# Minibinder edits against an Actinomycetes glutathione S-transferase N-terminal domain-containing protein

Target sequence: MSTQADEVVVYTRPGCPYSMLLRLGIRRTGLQHTEVDIWQDPQAAAFVRSVADGNETVPTVTIGGTAMVNPSTQQVMAAVAQHAPHLLPPSDAKPRRLGLRRRDAGQDGSS

Starting binder: GPFGPNGKISVEQLAAFVRMLIQMAEEAGDKDYLEDVAKQVRELLRFYAKNNGLDVDVDDLDVKNVTIEELKKYARRKIREIAKLLNQ

A model of the two together, with the target as the first chain:
Amino acid sequence: MSTQADEVVVYTRPGCPYSMLLRLGIRRTGLQHTEVDIWQDPQAAAFVRSVADGNETVPTVTIGGTAMVNPSTQQVMAAVAQHAPHLLPPSDAKPRRLGLRRRDAGQDGSS
Amino acid sequence: GPFGPNGKISVEQLAAFVRMLIQMAEEAGDKDYLEDVAKQVRELLRFYAKNNGLDVDVDDLDVKNVTIEELKKYARRKIREIAKLLNQ
């Protein structure tokens, strides 16, 4: 089983158009990723603020200890190639279904 | 106005964004990917309507069996409804 450092994590929130574009762009490459909804996870929101100049800017992506604020799919793939190239999908990989693993049981209403 | 994390987008920007999502599904030519895109279009429309205080039913789409043409027709219909409600 891969370590957590070998995971692409995408921090999102409901209704964010750029998060949807990135999600679908990454899906098309065949790269697996985990999504975290910062509106349901106060610690995730705090983490995003720590790397985005105090803002809850999404999408924010991490891989191999590197954080990228509002990256393109191409930038994400380049970071994977640099930090965890074993995660790169084969060139003929098909898109994956939306059914991404959630990090924690979600809770709404927290602030 | 331009897209922003906390800002509202115009109905014209919504339409352009939805077109981009559907084009991704059309270019991919994969049924499972089309289903994923259809779900995202539905949720984007749901969020946009709620954020603008509009009562729009977005759940009349069969995402599992939708074709590209059905998704385009659905999206155009919903966006026209939203635009009409915003101009009232």

All structures and binding outcomes here came from computational prediction, and none was measured.

## Contacts along the target's Pro17–Arg28 stretch

Step 1 combined Phe3→Leu and Gln40→Glu. The binder's loop residue Phe3 had rested on target Tyr18, while Gln40, in helix 2, had packed against target Met20, Arg23 and Leu24 and hydrogen-bonded to Arg23. The variant ranked better and became the baseline. Leu3 had no consistent contact, but Glu40 formed a salt bridge with target Arg23, and neighboring binder residues gained packing on target Pro17, Tyr18 and Met20. Pairing a carboxylate with arginine plausibly helped, although neither edit was tested alone.

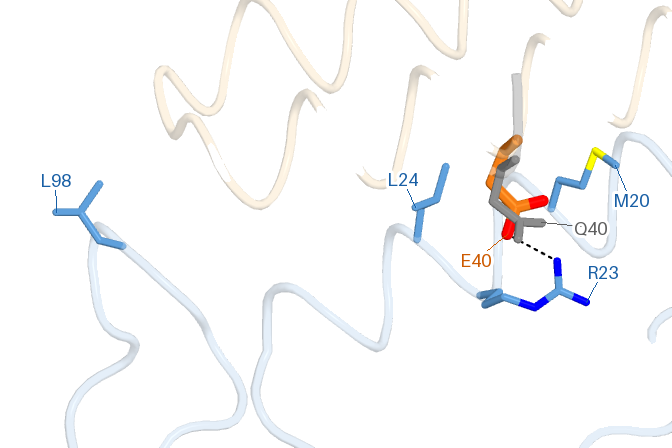
Gln40→Glu near target Met20, Arg23 and Leu24, with the old side chain gray, the new one orange and target residues blue. In every panel, a dashed line is a polar contact in that particular model; only those that persist from model to model count as bonds in the text.

Step 2 introduced Tyr33→His in helix 2, where the tyrosine had hydrogen-bonded to the backbone of target Leu24 and packed against target Leu24 and Arg28. Predicted binding was far weaker, and the edit was dropped. His33 kept the packing but lost the hydrogen bond, the pose shifted, and helix 1 gave up contacts with target Tyr18, Met20 and Leu21. Histidine was probably too short to reach the backbone as the tyrosine hydroxyl had.

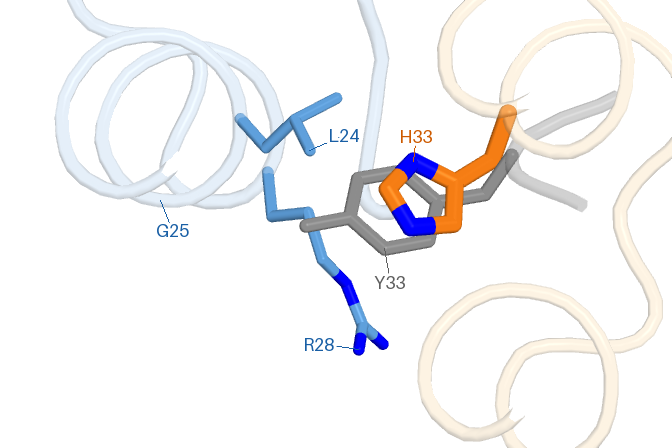
Tyr33→His beside target Leu24, Gly25 and Arg28.

In step 3, Gly4→Tyr accompanied Phe17→Asn. The binder's Gly4 had lacked a stable contact, whereas Phe17, in helix 1, had lain against target Pro17, Tyr18 and Leu21. This variant ranked far worse and was discarded. It could not be placed on the target with confidence, so its contacts were unknown. A small polar residue may have been a poor match for that hydrophobic patch, or the loop may have needed its flexible glycine.

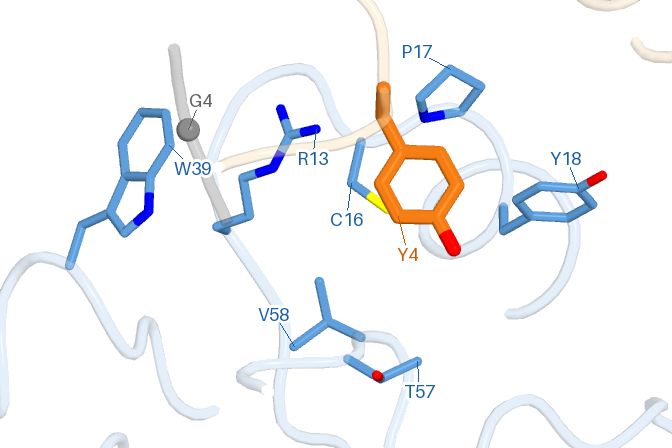
Gly4→Tyr near target Pro17, Tyr18 and Trp39, with the variant overlaid on the earlier design's pose.

Step 4 made the single edit Leu44→Tyr, at a helix 2 position touching target Pro17 and Met20. The result was a poorer predicted binder, and the leucine stayed. Tyr44 additionally reached target Gly15, but the pose moved and helix 1 lost packing on target Tyr18 and Leu21. The ring seemed to fit this space less well than leucine, gaining a local contact at the expense of others.

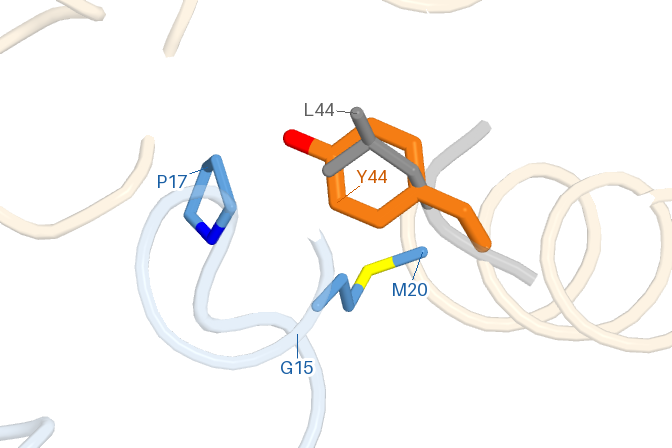
Leu44→Tyr beside target Gly15, Pro17 and Met20.

Step 5 tested Met20→Ala in the binder's helix 1, where the methionine had packed on target Leu21. The edit was predicted to stabilize the complex and entered the baseline. Ala20 only grazed target Leu21, so added contact could not explain the gain. Removing a long, flexible side chain may have relieved crowding, and alanine also favors helices.

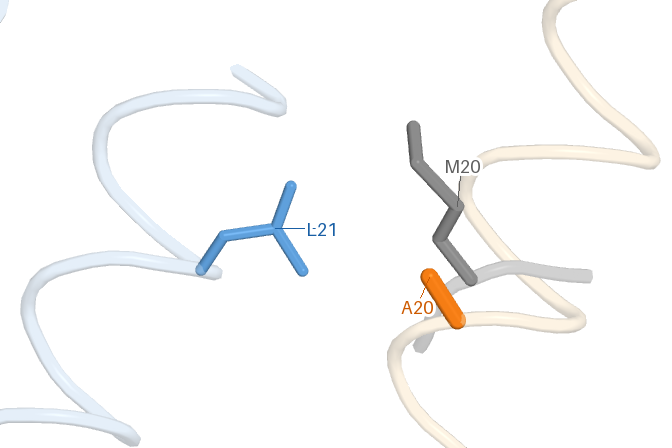
The binder's Met20→Ala edit opposite target Leu21.

Step 6 paired Ile9→Tyr with Leu21→Met. The binder's loop residue Ile9 had brushed target Pro17, and its helix 1 residue Leu21 had contacted target Met20 and Leu21. Predicted binding was stronger, and both edits were carried forward. Tyr9 packed on target Pro17, and Met21 extended its contacts to target Leu24, though binder Glu40 lost packing on target Met20. Aromatic rings stack well on proline, and methionine can adapt to an uneven nonpolar surface, so either edit could have contributed.

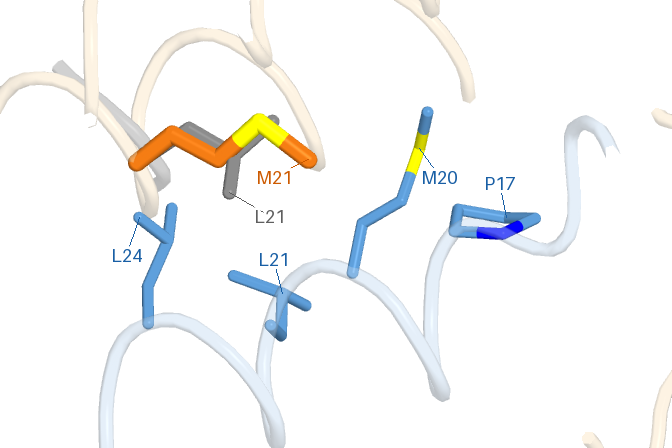
The binder's Leu21→Met edit among target Pro17, Met20, Leu21 and Leu24.

## The binder's N-terminal loop and the interface rim

Step 7 brought together Gly1→Leu and Met24→Thr. The binder's Gly1 had made only glancing contact with target Tyr18, while Met24, in helix 1, had packed on target Leu24. The pair was expected to hurt and was not kept. In a shifted pose, Leu1 made a backbone hydrogen bond to target Tyr18, and Tyr9 bonded to the target Gly15 backbone. However, Thr24 left target Leu24, binder Tyr33 lost its hydrogen bond, and binder Ala28 separated from target Arg28. The short, polar threonine may have left the hydrophobic center underfilled.

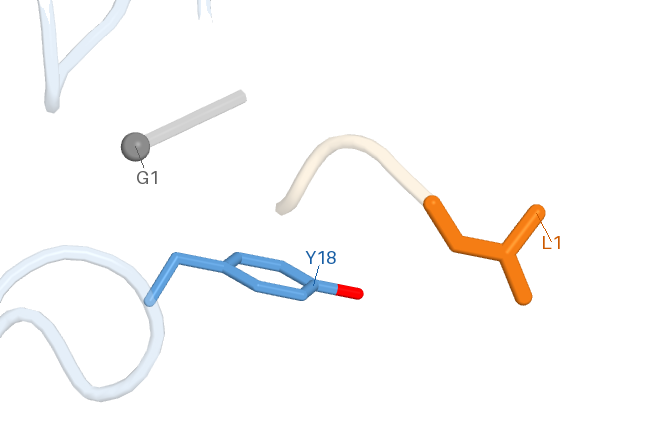
Gly1→Leu near target Tyr18, with the old binder overlaid on the new pose.

Step 8 combined Leu3→Phe, restoring the starting residue, with Asp30→Glu. By then binder Leu3 lay against target Pro17 and Tyr18, and the loop residue Asp30 touched target Arg97. Predicted binding was essentially unchanged, as was the baseline. Phe3 contacted only target Tyr18, and Glu30 had no persistent partner. Position 3 appeared to accept either hydrophobic residue, hinting that Glu40 had mattered more in step 1.

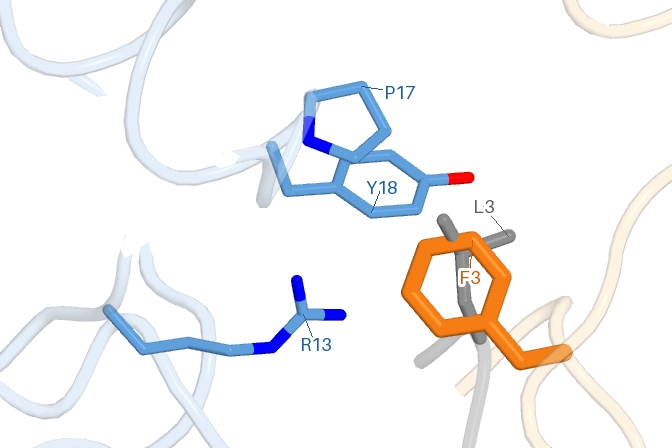
Leu3→Phe near target Arg13, Pro17 and Tyr18.

In step 9, Asp32→Tyr replaced a helix 2 residue that had skimmed target Arg96 and Arg97. The variant ranked about level with the baseline and was set aside. Tyr32 merely brushed target Arg101. Neither side chain appeared to engage this arginine-rich, probably mobile tail enough to matter.

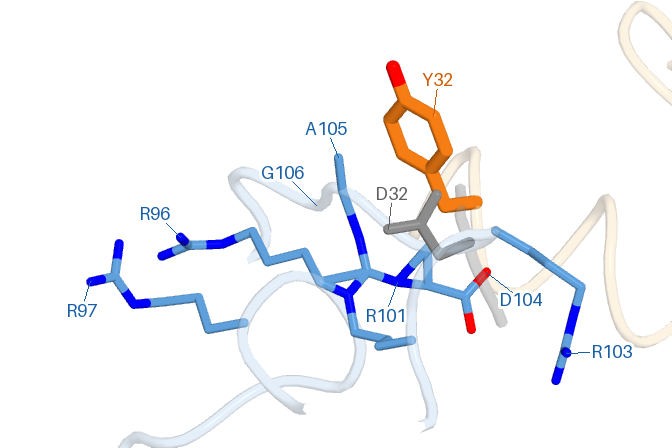
Asp32→Tyr near target Arg96, Arg97, Arg101 and Arg103.

Step 10 introduced Ala28→Glu and Lys64→Glu. Binder Ala28, in helix 1, had packed on target Arg28, and the loop residue Lys64 had no regular target contact. The edits had little predicted effect and were not retained. Glu28 leaned on target Arg96 instead, without forming a salt bridge, and Glu64 remained unengaged. Extra negative charge alone seemed to offer little, even near arginines.

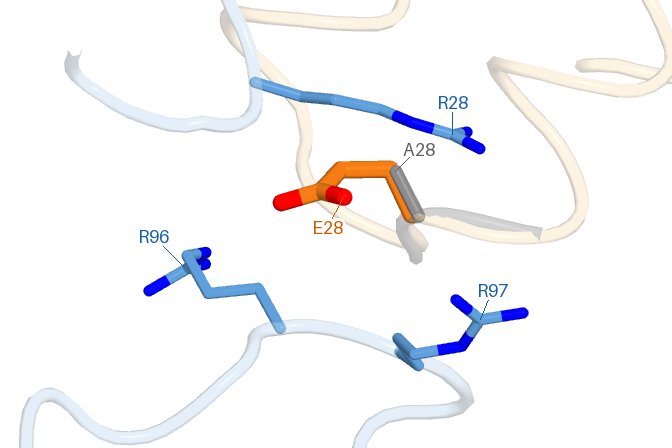
Ala28→Glu near target Arg28, Arg96 and Arg97.

## The helical faces and their flanking loops

Step 11 made the conservative edits Met24→Leu and Glu40→Asp. Binder Met24 had contacted target Leu24, as had Glu40, which also packed on and formed a salt bridge with target Arg23. The variant ranked worse, leaving the baseline in place. Leu24 of the binder still met target Leu24, and Asp40 kept the salt bridge while trading packing on Arg23 for target Met20. With so much preserved, the contacts gave no clear explanation, though glutamate's reach or methionine's flexibility may have mattered.

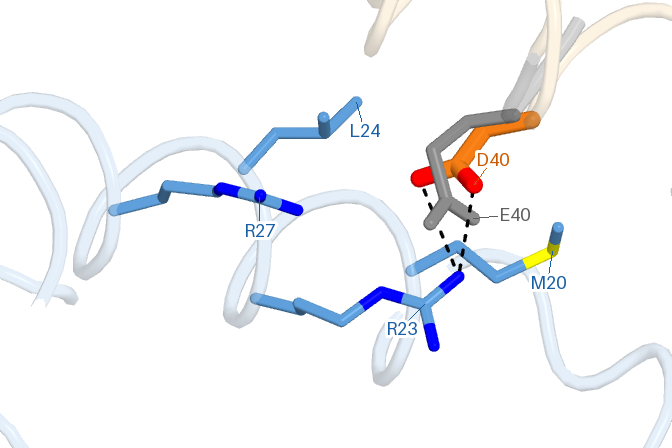
Glu40→Asp beside target Met20, Arg23, Leu24 and Arg27.

Step 12 joined Pro2→Leu to Asp30→Glu. Binder Pro2 had lightly touched target Tyr18, Thr57 and Asn70, and Asp30 had rested on target Arg97. This was neither a better nor a poorer predicted binder to any clear degree, and it was not adopted. Leu2 just grazed target Tyr18, and Glu30 again had no lasting contact. Both positions appeared peripheral.

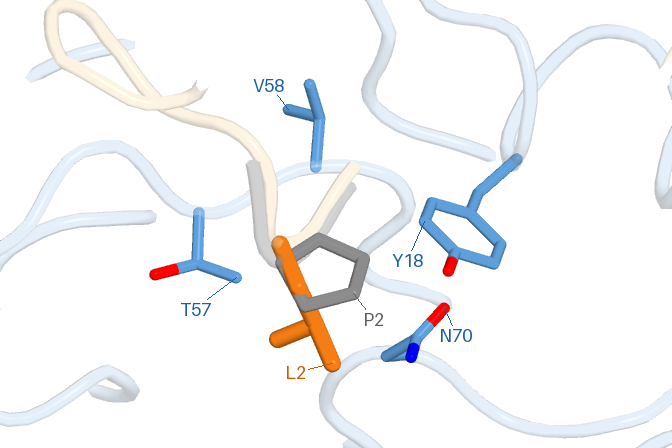
Pro2→Leu near target Tyr18, Thr57 and Asn70.

In step 13, Pro2→Tyr came with Leu44→Phe. Binder Pro2 had sat loosely by target Tyr18, Thr57 and Asn70, and Leu44 had packed on target Pro17 and Met20. The edits were predicted to destabilize the complex and were dropped. Tyr2 found no stable partner, and Phe44 retained the leucine's contacts, but binder Leu3 came off target Pro17. The result echoed step 4 in suggesting that an aromatic ring fit poorly at position 44, although Tyr2 could also have disturbed the loop.

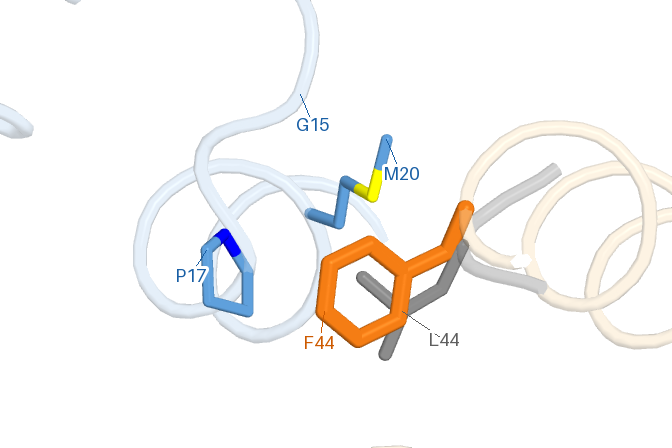
Leu44→Phe beside target Gly15, Pro17 and Met20.

Step 14 changed adjacent helix 2 residues through Glu43→Trp and Leu44→Val. Glu43 had scarcely reached target Met20, while Leu44 had spanned target Pro17 and Met20. The variant was a much poorer predicted binder and was discarded. Trp43 covered target Pro14, Gly15 and Met20, but Val44 lost target Pro17. The pose shifted, with binder Leu3 leaving target Pro17 and both Leu3 and Phe17 leaving target Tyr18. The bulky tryptophan may have displaced the helix, or valine may have been too short to seat it.

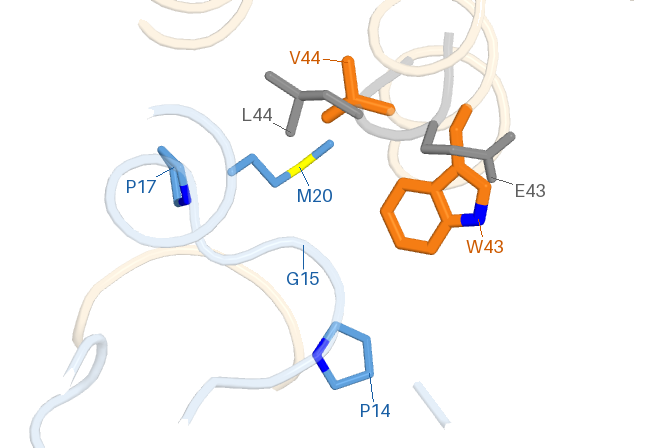
Glu43→Trp and Leu44→Val near target Pro14, Gly15, Pro17 and Met20.

Step 15 combined Phe17→Ile with Tyr33→Glu. Binder Phe17 had covered target Pro17, Tyr18 and Leu21, and Tyr33 had packed on target Leu24 and Arg28 while bonding to the Leu24 backbone. Predicted binding fell sharply, so the baseline stood. Ile17 kept the same partners, whereas Glu33 replaced the tyrosine's interactions with a salt bridge to target Arg28. Binder Asp30 also paired with target Arg96, and Met24 gained a backbone hydrogen bond to target Arg28. Together with step 2, this suggested that such polar contacts could not replace Tyr33, though Ile17 may have shared in the loss.

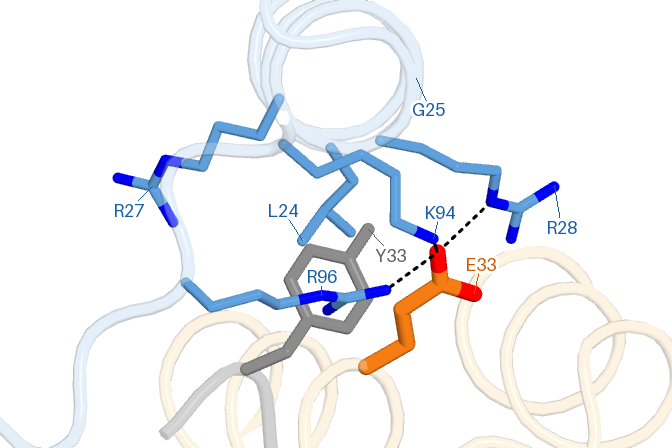
Tyr33→Glu near target Leu24, Arg27, Arg28 and Arg96.

Step 16 tested Gly1→Trp with Phe47→Val. Binder Gly1 had brushed target Tyr18, and Phe47, in helix 2, had lain across target Pro14, Gly15 and Trp39. The combination ranked worse and was not carried forward. Trp1 packed on target Tyr18 and made a backbone hydrogen bond to it, but Val47 reached only target Gly15. New contacts at a flexible terminus probably did not repay the lost aromatic packing.

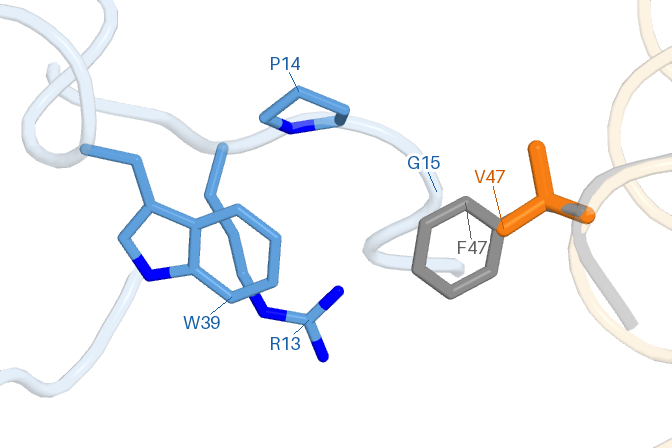
Phe47→Val beside target Pro14, Gly15 and Trp39.

Step 17 paired Phe17→Ala with Glu40→Val. Binder Phe17 had engaged target Pro17, Tyr18 and Leu21, and Glu40 had touched target Leu24 and formed the salt bridge with target Arg23. These edits were expected to hurt binding, and the baseline was kept. Ala17 retained only target Pro17, and Val40 packed on target Met20 and Leu24 but could not pair with the arginine. Either loss could have outweighed a new hydrogen bond from binder Tyr9 to the target Gly15 backbone.

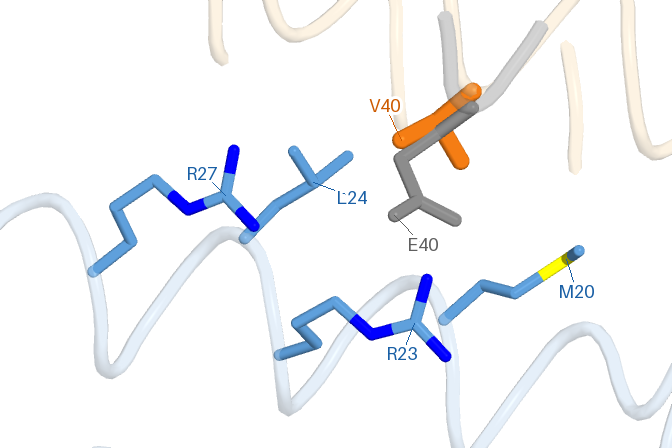
Glu40→Val beside target Met20, Arg23, Leu24 and Arg27.

## The interface as a whole

The best design came from step 6 and carried Phe3→Leu, Ile9→Tyr, Met20→Ala, Leu21→Met and Gln40→Glu. It ranked far better than the starting binder and had a confidently predicted interface.

Final binder: GPLGPNGKYSVEQLAAFVRAMIQMAEEAGDKDYLEDVAKEVRELLRFYAKNNGLDVDVDDLDVKNVTIEELKKYARRKIREIAKLLNQ

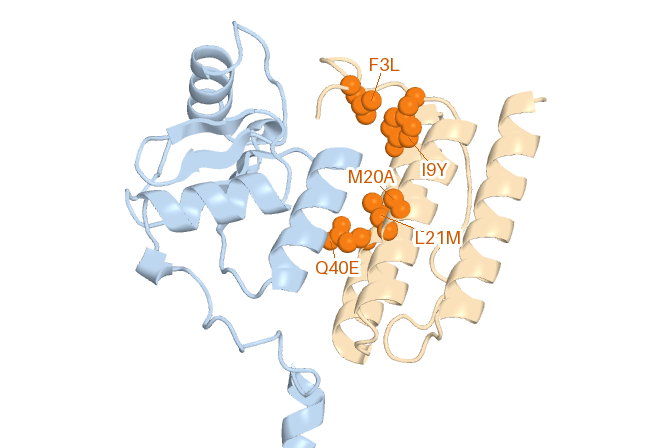
The final complex, with the target pale blue, the binder pale orange and side chains differing from the start as orange spheres.

The predictions favored a closely fitted nonpolar surface over target Pro17, Tyr18, Met20, Leu21 and Leu24. On the binder, this meant a large hydrophobic residue such as phenylalanine at position 17, flexible methionines at 21 and 24, a small alanine at 20, and leucine at 44. Tyr9 and Leu3 completed the cover of target Pro17, and Val37 added packing on target Leu24. Around this core, the favored residues were tyrosine at 33 for the target Leu24 backbone, glutamate at 40 for target Arg23, and an aromatic ring at 47 for target Pro14 and Trp39. Only the preferences at 20, 33 and 44 had direct support from single edits.

The predictions disfavored replacing Tyr33, putting a ring at 44, and variants that shortened the side chains at 17, 24, 40, 44 or 47. Edits facing the target's arginine-rich tail made little difference, and new contacts at the rim did not compensate when the central packing was disturbed.